Mutational analysis of a nanobody against a Rhodococcus VWFA domain-containing protein

The target is a VWFA domain-containing protein from Rhodococcus, possibly a single domain of it.

Target sequence: MVEFNKFDVEAAKTLPFYLVFDVSYSMSDVIDAVNGCLSELKDAIGNMPLLADIARVSVISFADSAQVEIPMGDISLASEIYQGHSLLQVRGGTSFSAAFRELKSAIERDIADLKLEGERKVFRPTAFFITDGEPLDRDWQQAFSELTTIKQYPLLYPFGFGDANESTLAAITYPQNRENGKKPAQYFTVKAGASPGAAIEKIAKVVIQSVVSFTQSATEGAPAVQIDTRGTEDVVETHYLDEM

Starting nanobody, numbered sequentially along the chain: QVQLVETGGGLVQPGGSLRLSCTASGFSIKDHFMNWVRQAPGKGLEWLSGITADGDSKYYADSVKGRFTISRDNAKNTLYLQMNSLQPDDTAVYFCAKPKLVLEGFKVGMLPEIWGQGTQVTVSS

Here is the predicted structure of the unmutated complex.
């Protein structure tokens, strides 16, 4: 591999990524692995200046309520992420409404701010939505509609493990419409028998692969590409919404 | 039949300038991030510079920042490296490359997916 030391960057492109983590009590067995995923992403971006220039990442947690844990920015500079720190901690409840409304609010604020940073071209945000359960709130569909009807709506990729229901995952995948010449919308599950820790590690690899792949596409004048699960297929299963 | 061919190397005195060219055949560079790398005698590859497909972003290693300028002419399918203020430790074989970002474990790297035979640059006092 050719190693980068440092370089001066005049980037004109920005790719916003949102990591939206379910931190309900059922996540207690994997929350340390989830915090490890953030450390891996921080290190991956920090060791590749091209990623640090183009990728902007925010972390949102949800349970009964949702909150921004890492504001949108260069996650390689996030002082909140360090070895031994439990940034994400479990909380009670599972409100998809809270997650979607917080994500909508964050997207609206963050995209406006990113466009002001030196007149950058800001690509459509991508959201990775990671959950092990069903929503406990019954009105999440309204919040989902509020999120998906804004101009800056995200490409939303759900990852479900444990008790997560495929019908629910499919329903929150966005956009659901196919466009000619584009890949179908995707959601992801964990195969039966995988340990929760293995599930999180493989999901983390998929997330990091996607940040790398989308960044490379941006440098080549193309928008985001399909999520690549290679090397994780023993644990992570890909589902396409165009299947009948 | 996919090929990158570098030209413009040679012998120069310290402080001198050279302009390297890299012409692609069998594919179009207009859709790709393109790099310059070099290999000094007895050393590994050193990444020097990169440029986005449309040319709106340019990247430089600290060792060459301010002295080297990358550019592209997509209509001529050609990549350029203007090298000024050359010093003896710039002596190397210079390659242009179409890179690929790769992930090994959780480490991100950049490999030359397509690269040429290189052109020798020698800076001698």
């Amino acid at each position: 591999m050719v190693e980068f030391n440092k370089f001066d960057v005049e980037a004109a492109k920005t790719l916003p990524f949102y990591l939206v983590f379910d931190v309900s009590y059922s996540m207690s067995d994997v929350i340390d692995a989830v915090n490890g995923c953030l450390s891996e992403l921080k290190d991956a971006i920090g060791n590749m200046p091209l990623l640090a220039d183009i990728a902007r990442v925010s972390v949102i947690s949800f349970a009964d309520s949702a909150q921004v844990e890492i504001p949108m920015g260069d996650i390689s500079l996030a002082s909140e992420i360090y070895q031994g720190h439990s940034l994400l901690q479990v909380r009670g409840g599972t409100s998809f409404s809270a997650a979607f409304r917080e994500l909508k609010s964050a997207i609206e604020r963050d995209i406006a701010d990113l466009k002001l940073e030196g007149e950058r071209k800001v690509f459509r945000p991508t959201a990775f939505f990671i959950t092990d359960g069903e929503p406990l709130d019954r009105d999440w569909q309204q919040a989902f509609s509020e999120l998906t009807t804004i101009k800056q709506y995200p490409l939303l990729y759900p990852f479900g493990f444990g008790d997560a229901n495929e019908s629910t995952l499919a329903a929150i995948t966005y956009p659901q419409n196919r466009e000619n010449g584009k890949k179908p919308a995707q959601y992801f599950t964990v195969k039966a028998g995988a340990s929760p820790g293995a599930a999180i590690e493989k999901i983390a690899k998929v997330v990091i692969q996607s940040v790398v792949s989308f960044t490379q596409s941006a440098t080549e004048g193309a928008p985001a590409v399909q999520i690549d699960t290679r090397g994780t297929e023993d644990v992570v299963e890909t589902h396409y919404l165009d299947e009948m | 039949q996919v090929q990158l061919v570098e030209t413009g190397g040679g012998l120069v005195q310290p402080g001198g300038s050279l302009r390297l060219s890299c012409t692609a055949s069998g594919f179009s560079i207009k859709d790709h991030f393109m790099n310059w790398v070099r290999q000094a005698p007895g050393k590994g590859l050193e990444w020097l510079s990169g440029i986005t497909a449309d040319g709106d972003s340019k990247y430089y290693a600290d060792s060459v920042k301010g002295r080297f300028t990358i550019s592209r002419d997509n209509a001529k399918n050609t990549l350029y490296l203007q090298m000024n203020s050359l010093q003896p430790d710039d002596t190397a074989v210079y390659f242009c490359a179409k890179p690929k970002l790769v992930l090994e474990g959780f480490k991100v790297g950049m490999l030359p997916e397509i690269w040429g035979q290189g052109t020798q640059v020698t800076v001698s006092s």

All structures and effects on binding are computed rather than measured, and reflect how a structure prediction model rates each interface.

Design 1. The starting nanobody serves as the reference, the best design so far, on which mutations are made. Ser57Tyr replaces a CDR2 serine that only grazes target Ala11 and Ala12. Introduced into the reference, it is predicted to impair binding. No reliable pose emerges, so new contacts are unknown, but a large ring may not fit beside this target loop. The mutation is discarded.

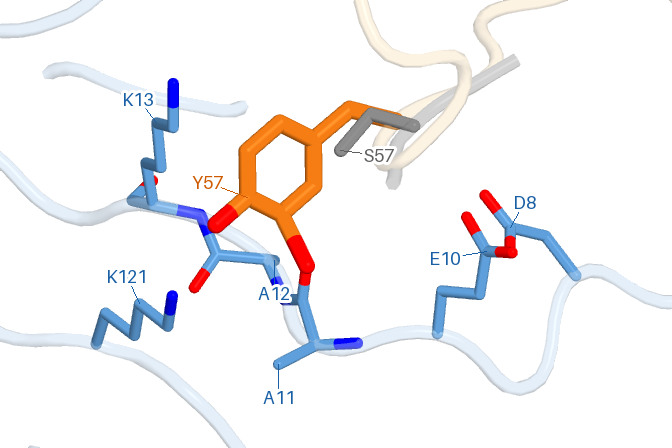
Binder Ser57Tyr, with the old side chain in gray, the new one in orange, and target residues including Ala11, Ala12 and Lys13 in blue. Each close-up shows one of several predicted models, with close polar atoms joined by dashes; only those that persist from model to model count as bonds in the text.

Design 2. Ala53Thr and Tyr59Val both alter CDR2. Ala53 shares a backbone hydrogen bond with target Thr219 and rests against Glu220, while Tyr59 lies against target Leu50 and Asp53 and hydrogen-bonds to the latter. With these mutations, the complex is expected to form less readily, and neither is kept. The binder cannot be placed with confidence. Valine lacks tyrosine's reach and hydroxyl, although either mutation could be responsible.

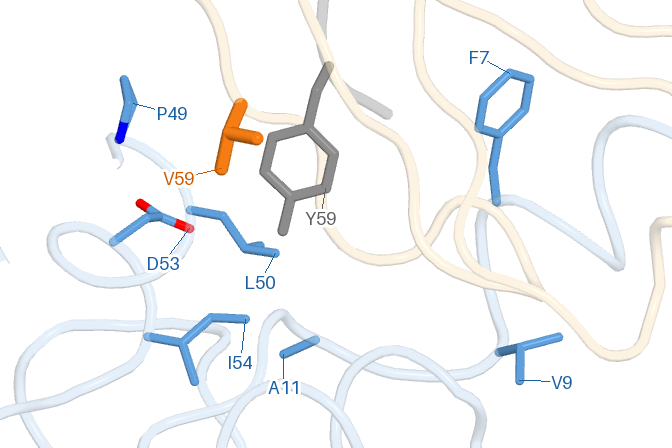
Binder Tyr59Val, with target Pro49, Leu50, Asp53 and Ile54.

Design 3. Phe33Leu in CDR1 is paired with Ala53Gly. Phe33 contacts target Leu50 and Thr219, the same threonine that bonds to the binder's Ala53 backbone. For predicted binding, the pair is detrimental, and the reference stands. The pose is uncertain. Leucine may cover less surface than the aromatic ring, or glycine may loosen CDR2.

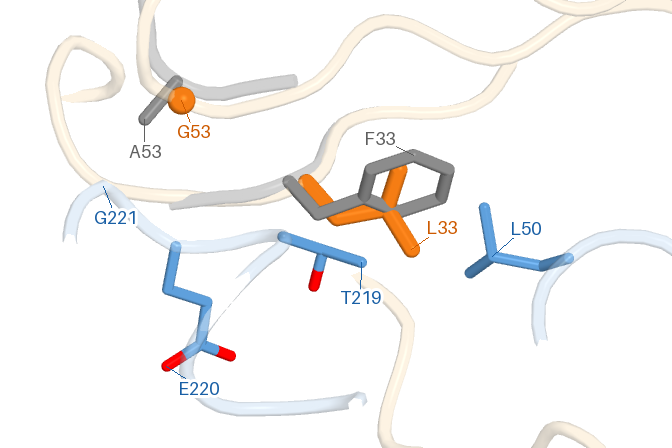
Binder Phe33Leu and Ala53Gly, with target Leu50, Thr219 and Glu220.

Design 4. His32Arg changes a CDR1 residue in marginal contact with target Glu220, and Val108Tyr a CDR3 residue seated against target Ala44, Met48, Leu51 and Val212. The variant shows poorer predicted binding and is dropped. It yields no dependable structure. Tyrosine may be too bulky for this nonpolar helical patch, but its effect cannot be separated from the arginine's.

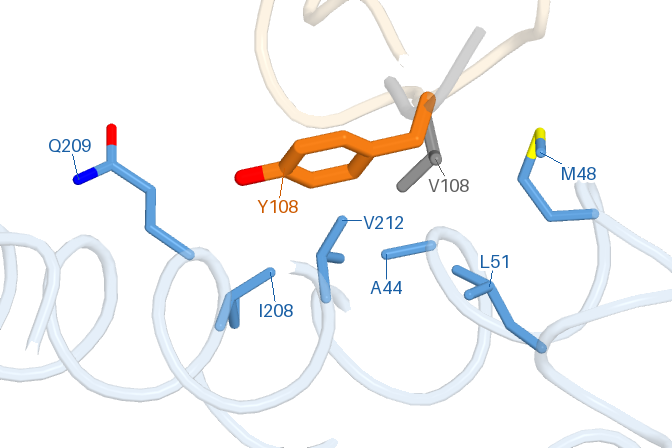
Binder Val108Tyr, with target Ala44, Met48, Leu51 and Val212.

Design 5. Tyr59His alone replaces the ring that contacts target Leu50 and hydrogen-bonds to Asp53. Placed in the reference, it weakens modelled binding and is not retained. The model settles on no clear pose. Histidine is aromatic and can form hydrogen bonds, so the loss suggests that tyrosine's length and hydroxyl placement matter.

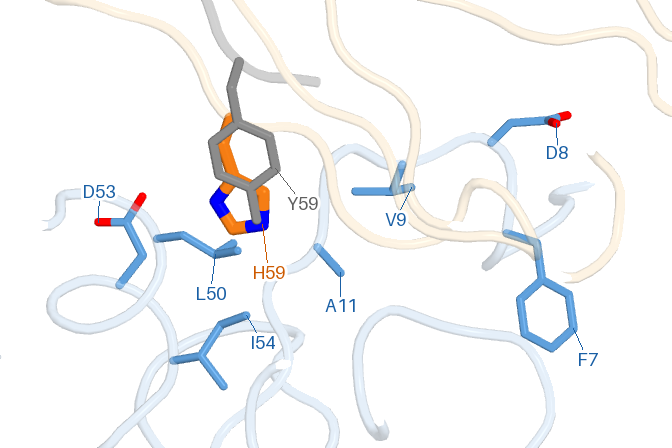
Binder Tyr59His, with target Leu50, Asp53 and Ile54.

Design 6. Pro99Ile replaces a CDR3 proline that just brushes target Gln216. If the binder takes this mutation, the complex is predicted to form far more readily. The Ile99 backbone now hydrogen-bonds to target Gln216. Proline restricts backbone geometry and lacks an amide hydrogen, so the gain may owe more to its removal than to the isoleucine side chain. This design becomes the reference.

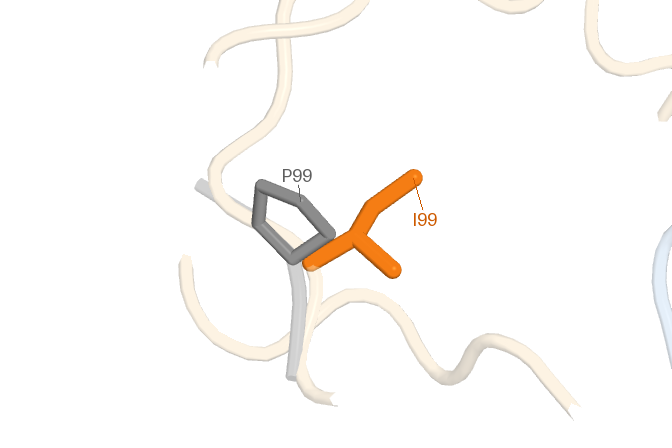
Binder Pro99Ile, with no target residue near enough to be drawn.

Design 7. Tyr59Lys is combined with Glu104Arg in CDR3. In the reference, Tyr59 touches target Phe4, Leu50 and Asp53 and keeps its hydrogen bond, while Glu104 has no consistent partner on the target. In terms of predicted binding, the combination is strongly detrimental, and it is discarded. No trustworthy pose results. Lysine could in principle pair with target Asp53, but probably cannot reproduce the ring's packing; the arginine may also contribute.

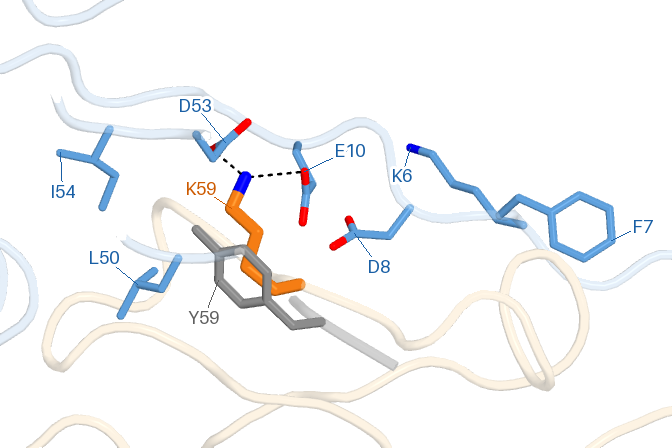
Binder Tyr59Lys, with target Leu50, Asp53 and Ile54.

Design 8. Phe33Trp enlarges the ring lying against target Leu50 and Thr219, and Leu111Glu changes a CDR3 residue without stable target contact. The variant shows better predicted binding and becomes the reference. Trp33 contacts target Leu50, Gln216 and Glu220, and its backbone hydrogen-bonds to Glu220. The pose shifts: binder Tyr59 and framework Trp47 reach target Pro49, while binder Val108 and Met110 leave target Met48. The larger indole plausibly bridges the target helices better, although neither mutation is tested alone.

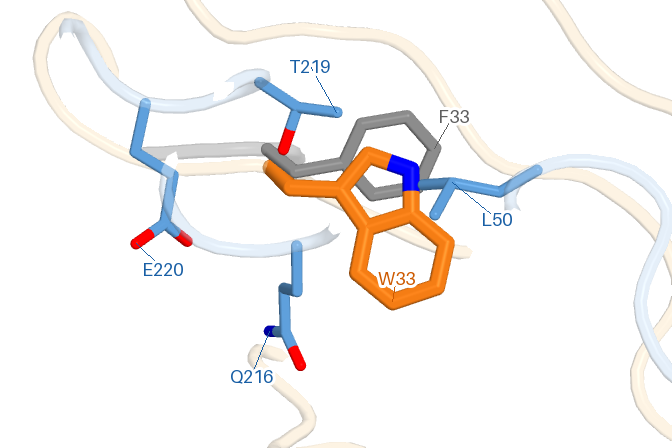
Binder Phe33Trp, with target Leu50, Gln216, Thr219 and Glu220.

Design 9. Trp33Ile removes the indole from target Leu50, Gln216 and Glu220, and Val108Tyr replaces a valine now resting on target Ala44. Swapped into the reference, the pair is predicted to impair binding severely, and it is not kept. The binder's placement is unresolved. Lost aromatic surface at 33 and excess bulk at 108 are both plausible causes, consistent with designs 3 and 4.

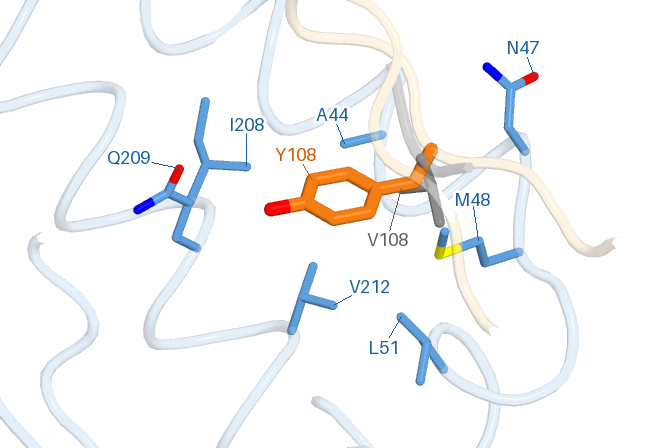
Binder Val108Tyr, with target Ala44, Asn47, Met48 and Leu51.

Design 10. Leu103Arg replaces a CDR3 leucine that lies along a target helix at Lys205, Ile208 and Gln209. With this mutation, the complex is expected to form far less readily, so the reference stands. In a shifted pose, Arg103 forms a salt bridge with target Asp74, hydrogen-bonds to Ser76 and touches Leu77, while binder Trp33 loses target Gln216 and Glu220. The original site probably disfavors a positive charge beside its isoleucine and lysine, and the new contacts do not appear to compensate.

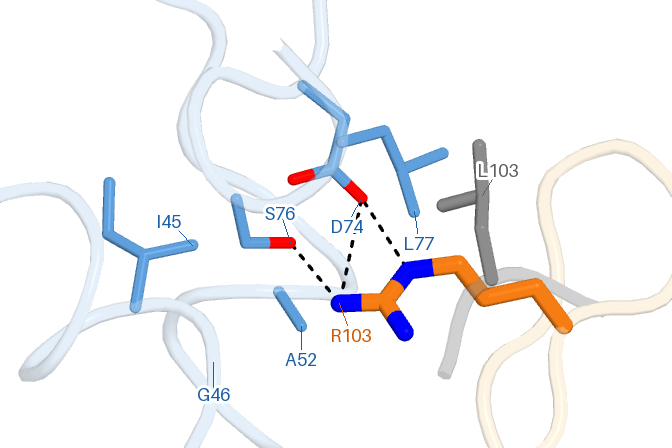
Binder Leu103Arg, with the old binder superposed on the new pose, near target Asp74, Ser76 and Leu77.

Design 11. Trp33Phe reverts the residue spanning target Leu50, Gln216 and Glu220, and Ser57Ala trims a serine in faint contact with target Ala12 and Asp53. As far as computed binding goes, the pair is detrimental, and it is dropped. Phe33 keeps target Leu50 and the backbone bond to Glu220, but packs against Thr219 in place of Gln216 and Glu220. Ala57 makes no lasting contact. This fits a preference for tryptophan, although losing the serine may also matter.

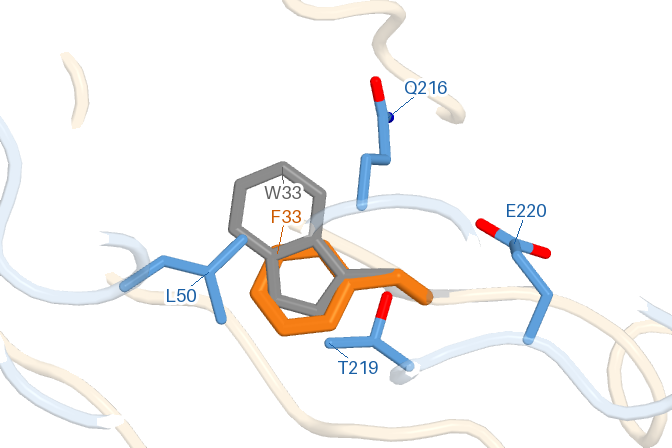
Binder Trp33Phe, with target Leu50, Gln216, Thr219 and Glu220.

Design 12. Asp56Tyr replaces a CDR2 aspartate salt-bridged to target Lys13, and Lys100Gln a CDR3 lysine near the similarly charged target Arg230. The variant shows better modelled binding and becomes the reference. Tyr56 lies across target Glu10, Ala11 and Ala12, binder Asp54 gains contact with target Glu10, and binder Gln100 hydrogen-bonds to target Gln216. Broader loop coverage, the new bond and relief of charge repulsion could each help offset the lost salt bridge.

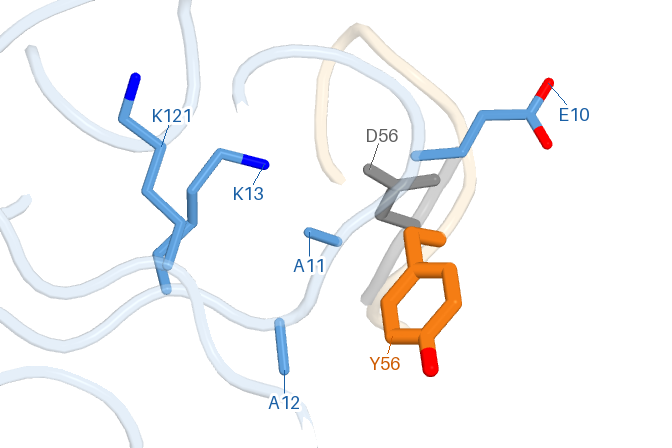
Binder Asp56Tyr, with target Glu10, Ala11, Ala12 and Lys13.

Design 13. Tyr56Lys and Tyr59Val replace two CDR2 rings, the first on target Glu10 to Ala12, the second on target Pro49, Leu50 and Asp53. Made in the reference, these mutations sharply reduce predicted binding and are discarded. No convincing pose is found. Both remove aromatic surface, valine cannot keep the hydrogen bond to target Asp53, and lysine may be repelled by target Lys13; any of these could contribute.

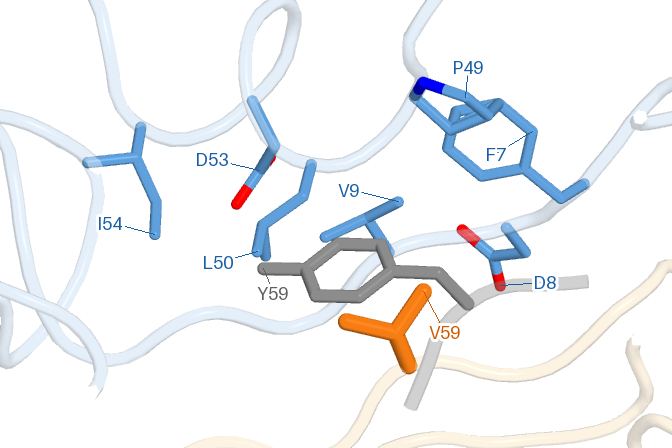
Binder Tyr59Val, with target Pro49, Leu50, Asp53 and Ile54.

Design 14. Tyr56Phe removes the hydroxyl from the ring covering target Glu10 to Ala12, and Ile99Glu adds a charge where the binder backbone bonds to target Gln216. With both, the complex is predicted to form far less readily, and the reference is unchanged. The pose moves, placing Phe56 against target Ala11, Lys13 and Lys121. Glu99 lacks the backbone bond and only skims target Val2, Phe4 and Glu220. Binder Trp47 and Thr52 gain contacts near the target's N-terminus, but binder Trp33 loses target Gln216 and Glu220. The glutamate is the more drastic change and the likelier cause, though it is not isolated.

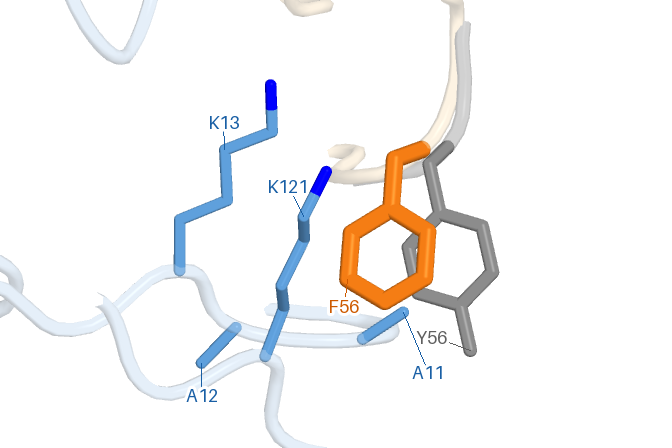
Binder Tyr56Phe, with the old binder superposed on the new pose, near target Ala11, Lys13 and Lys121.

Design 15. Thr52Val alters a CDR2 residue touching target Thr219, and Leu103Gln the leucine on target Ile208 and Gln209. For predicted binding, the pair is strongly detrimental, and it is not kept. Both residues retain those partners, and Gln103 adds a hydrogen bond to the backbone of target Gln209. However, the pose shifts. Binder Val108 and Met110 regain target Met48 as binder Trp47 loses it, and binder Trp33 no longer packs against target Gln216 and Glu220. The local contacts do not explain the loss, which may stem from this wider rearrangement.

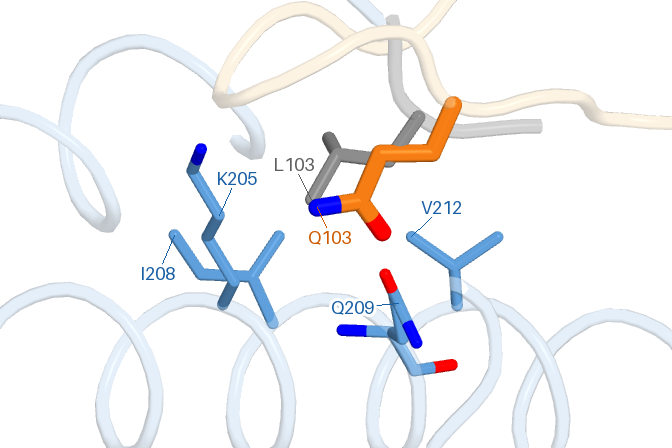
Binder Leu103Gln, with target Lys205, Ile208, Gln209 and Val212.

The best design overall is design 12, which carries Phe33Trp, Asp56Tyr, Pro99Ile, Lys100Gln and Leu111Glu. Its interface is modelled with confidence, and its predicted binding is far better than that of the starting nanobody.

Final sequence: QVQLVETGGGLVQPGGSLRLSCTASGFSIKDHWMNWVRQAPGKGLEWLSGITADGYSKYYADSVKGRFTISRDNAKNTLYLQMNSLQPDDTAVYFCAKIQLVLEGFKVGMEPEIWGQGTQVTVSS

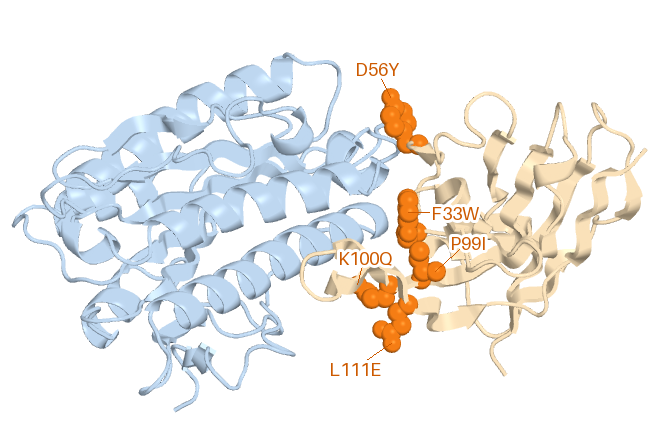
The final complex, with the target in pale blue, the binder in pale orange and the mutated side chains as orange spheres.

The predictions favor a CDR3 that hydrogen-bonds to target Gln216, here through the backbones of binder Ile99 and Leu101 and through Gln100. Replacing proline at 99 with isoleucine is the only gain traced to a single mutation. Nonpolar CDR3 side chains cover the target helices: Leu101 on target Met48 and Val212, Leu103 on target Ile208 and Gln209, Phe106 around target Ala204 and Ile208, and Val108 on target Ala44 and Leu51. The roles of binder Leu101 and Phe106 rest on modelled contacts alone.

Elsewhere, the predictions favor large aromatic residues on the binder: tryptophan at 33 between target Leu50 and Glu220, tyrosine at 59 to reach target Asp53, and tyrosine at 56 over the target loop at Glu10 to Ala12. Support for 33 and 56 comes only from paired mutations. Binder Thr52 and Ala53 hold target Thr219, and binder Asp54 supplies a negative charge for target Lys13.

The predictions disfavor tyrosine at binder position 57, histidine at 59 and arginine at 103. Less certainly, they disfavor other replacements of Tyr59, aliphatic residues at 33, glutamate at 99, glutamine at 103 and tyrosine at 108. They also argue against accepting a new salt bridge or hydrogen bond when it comes with a pose that draws binder Trp33 away from target Gln216 and Glu220.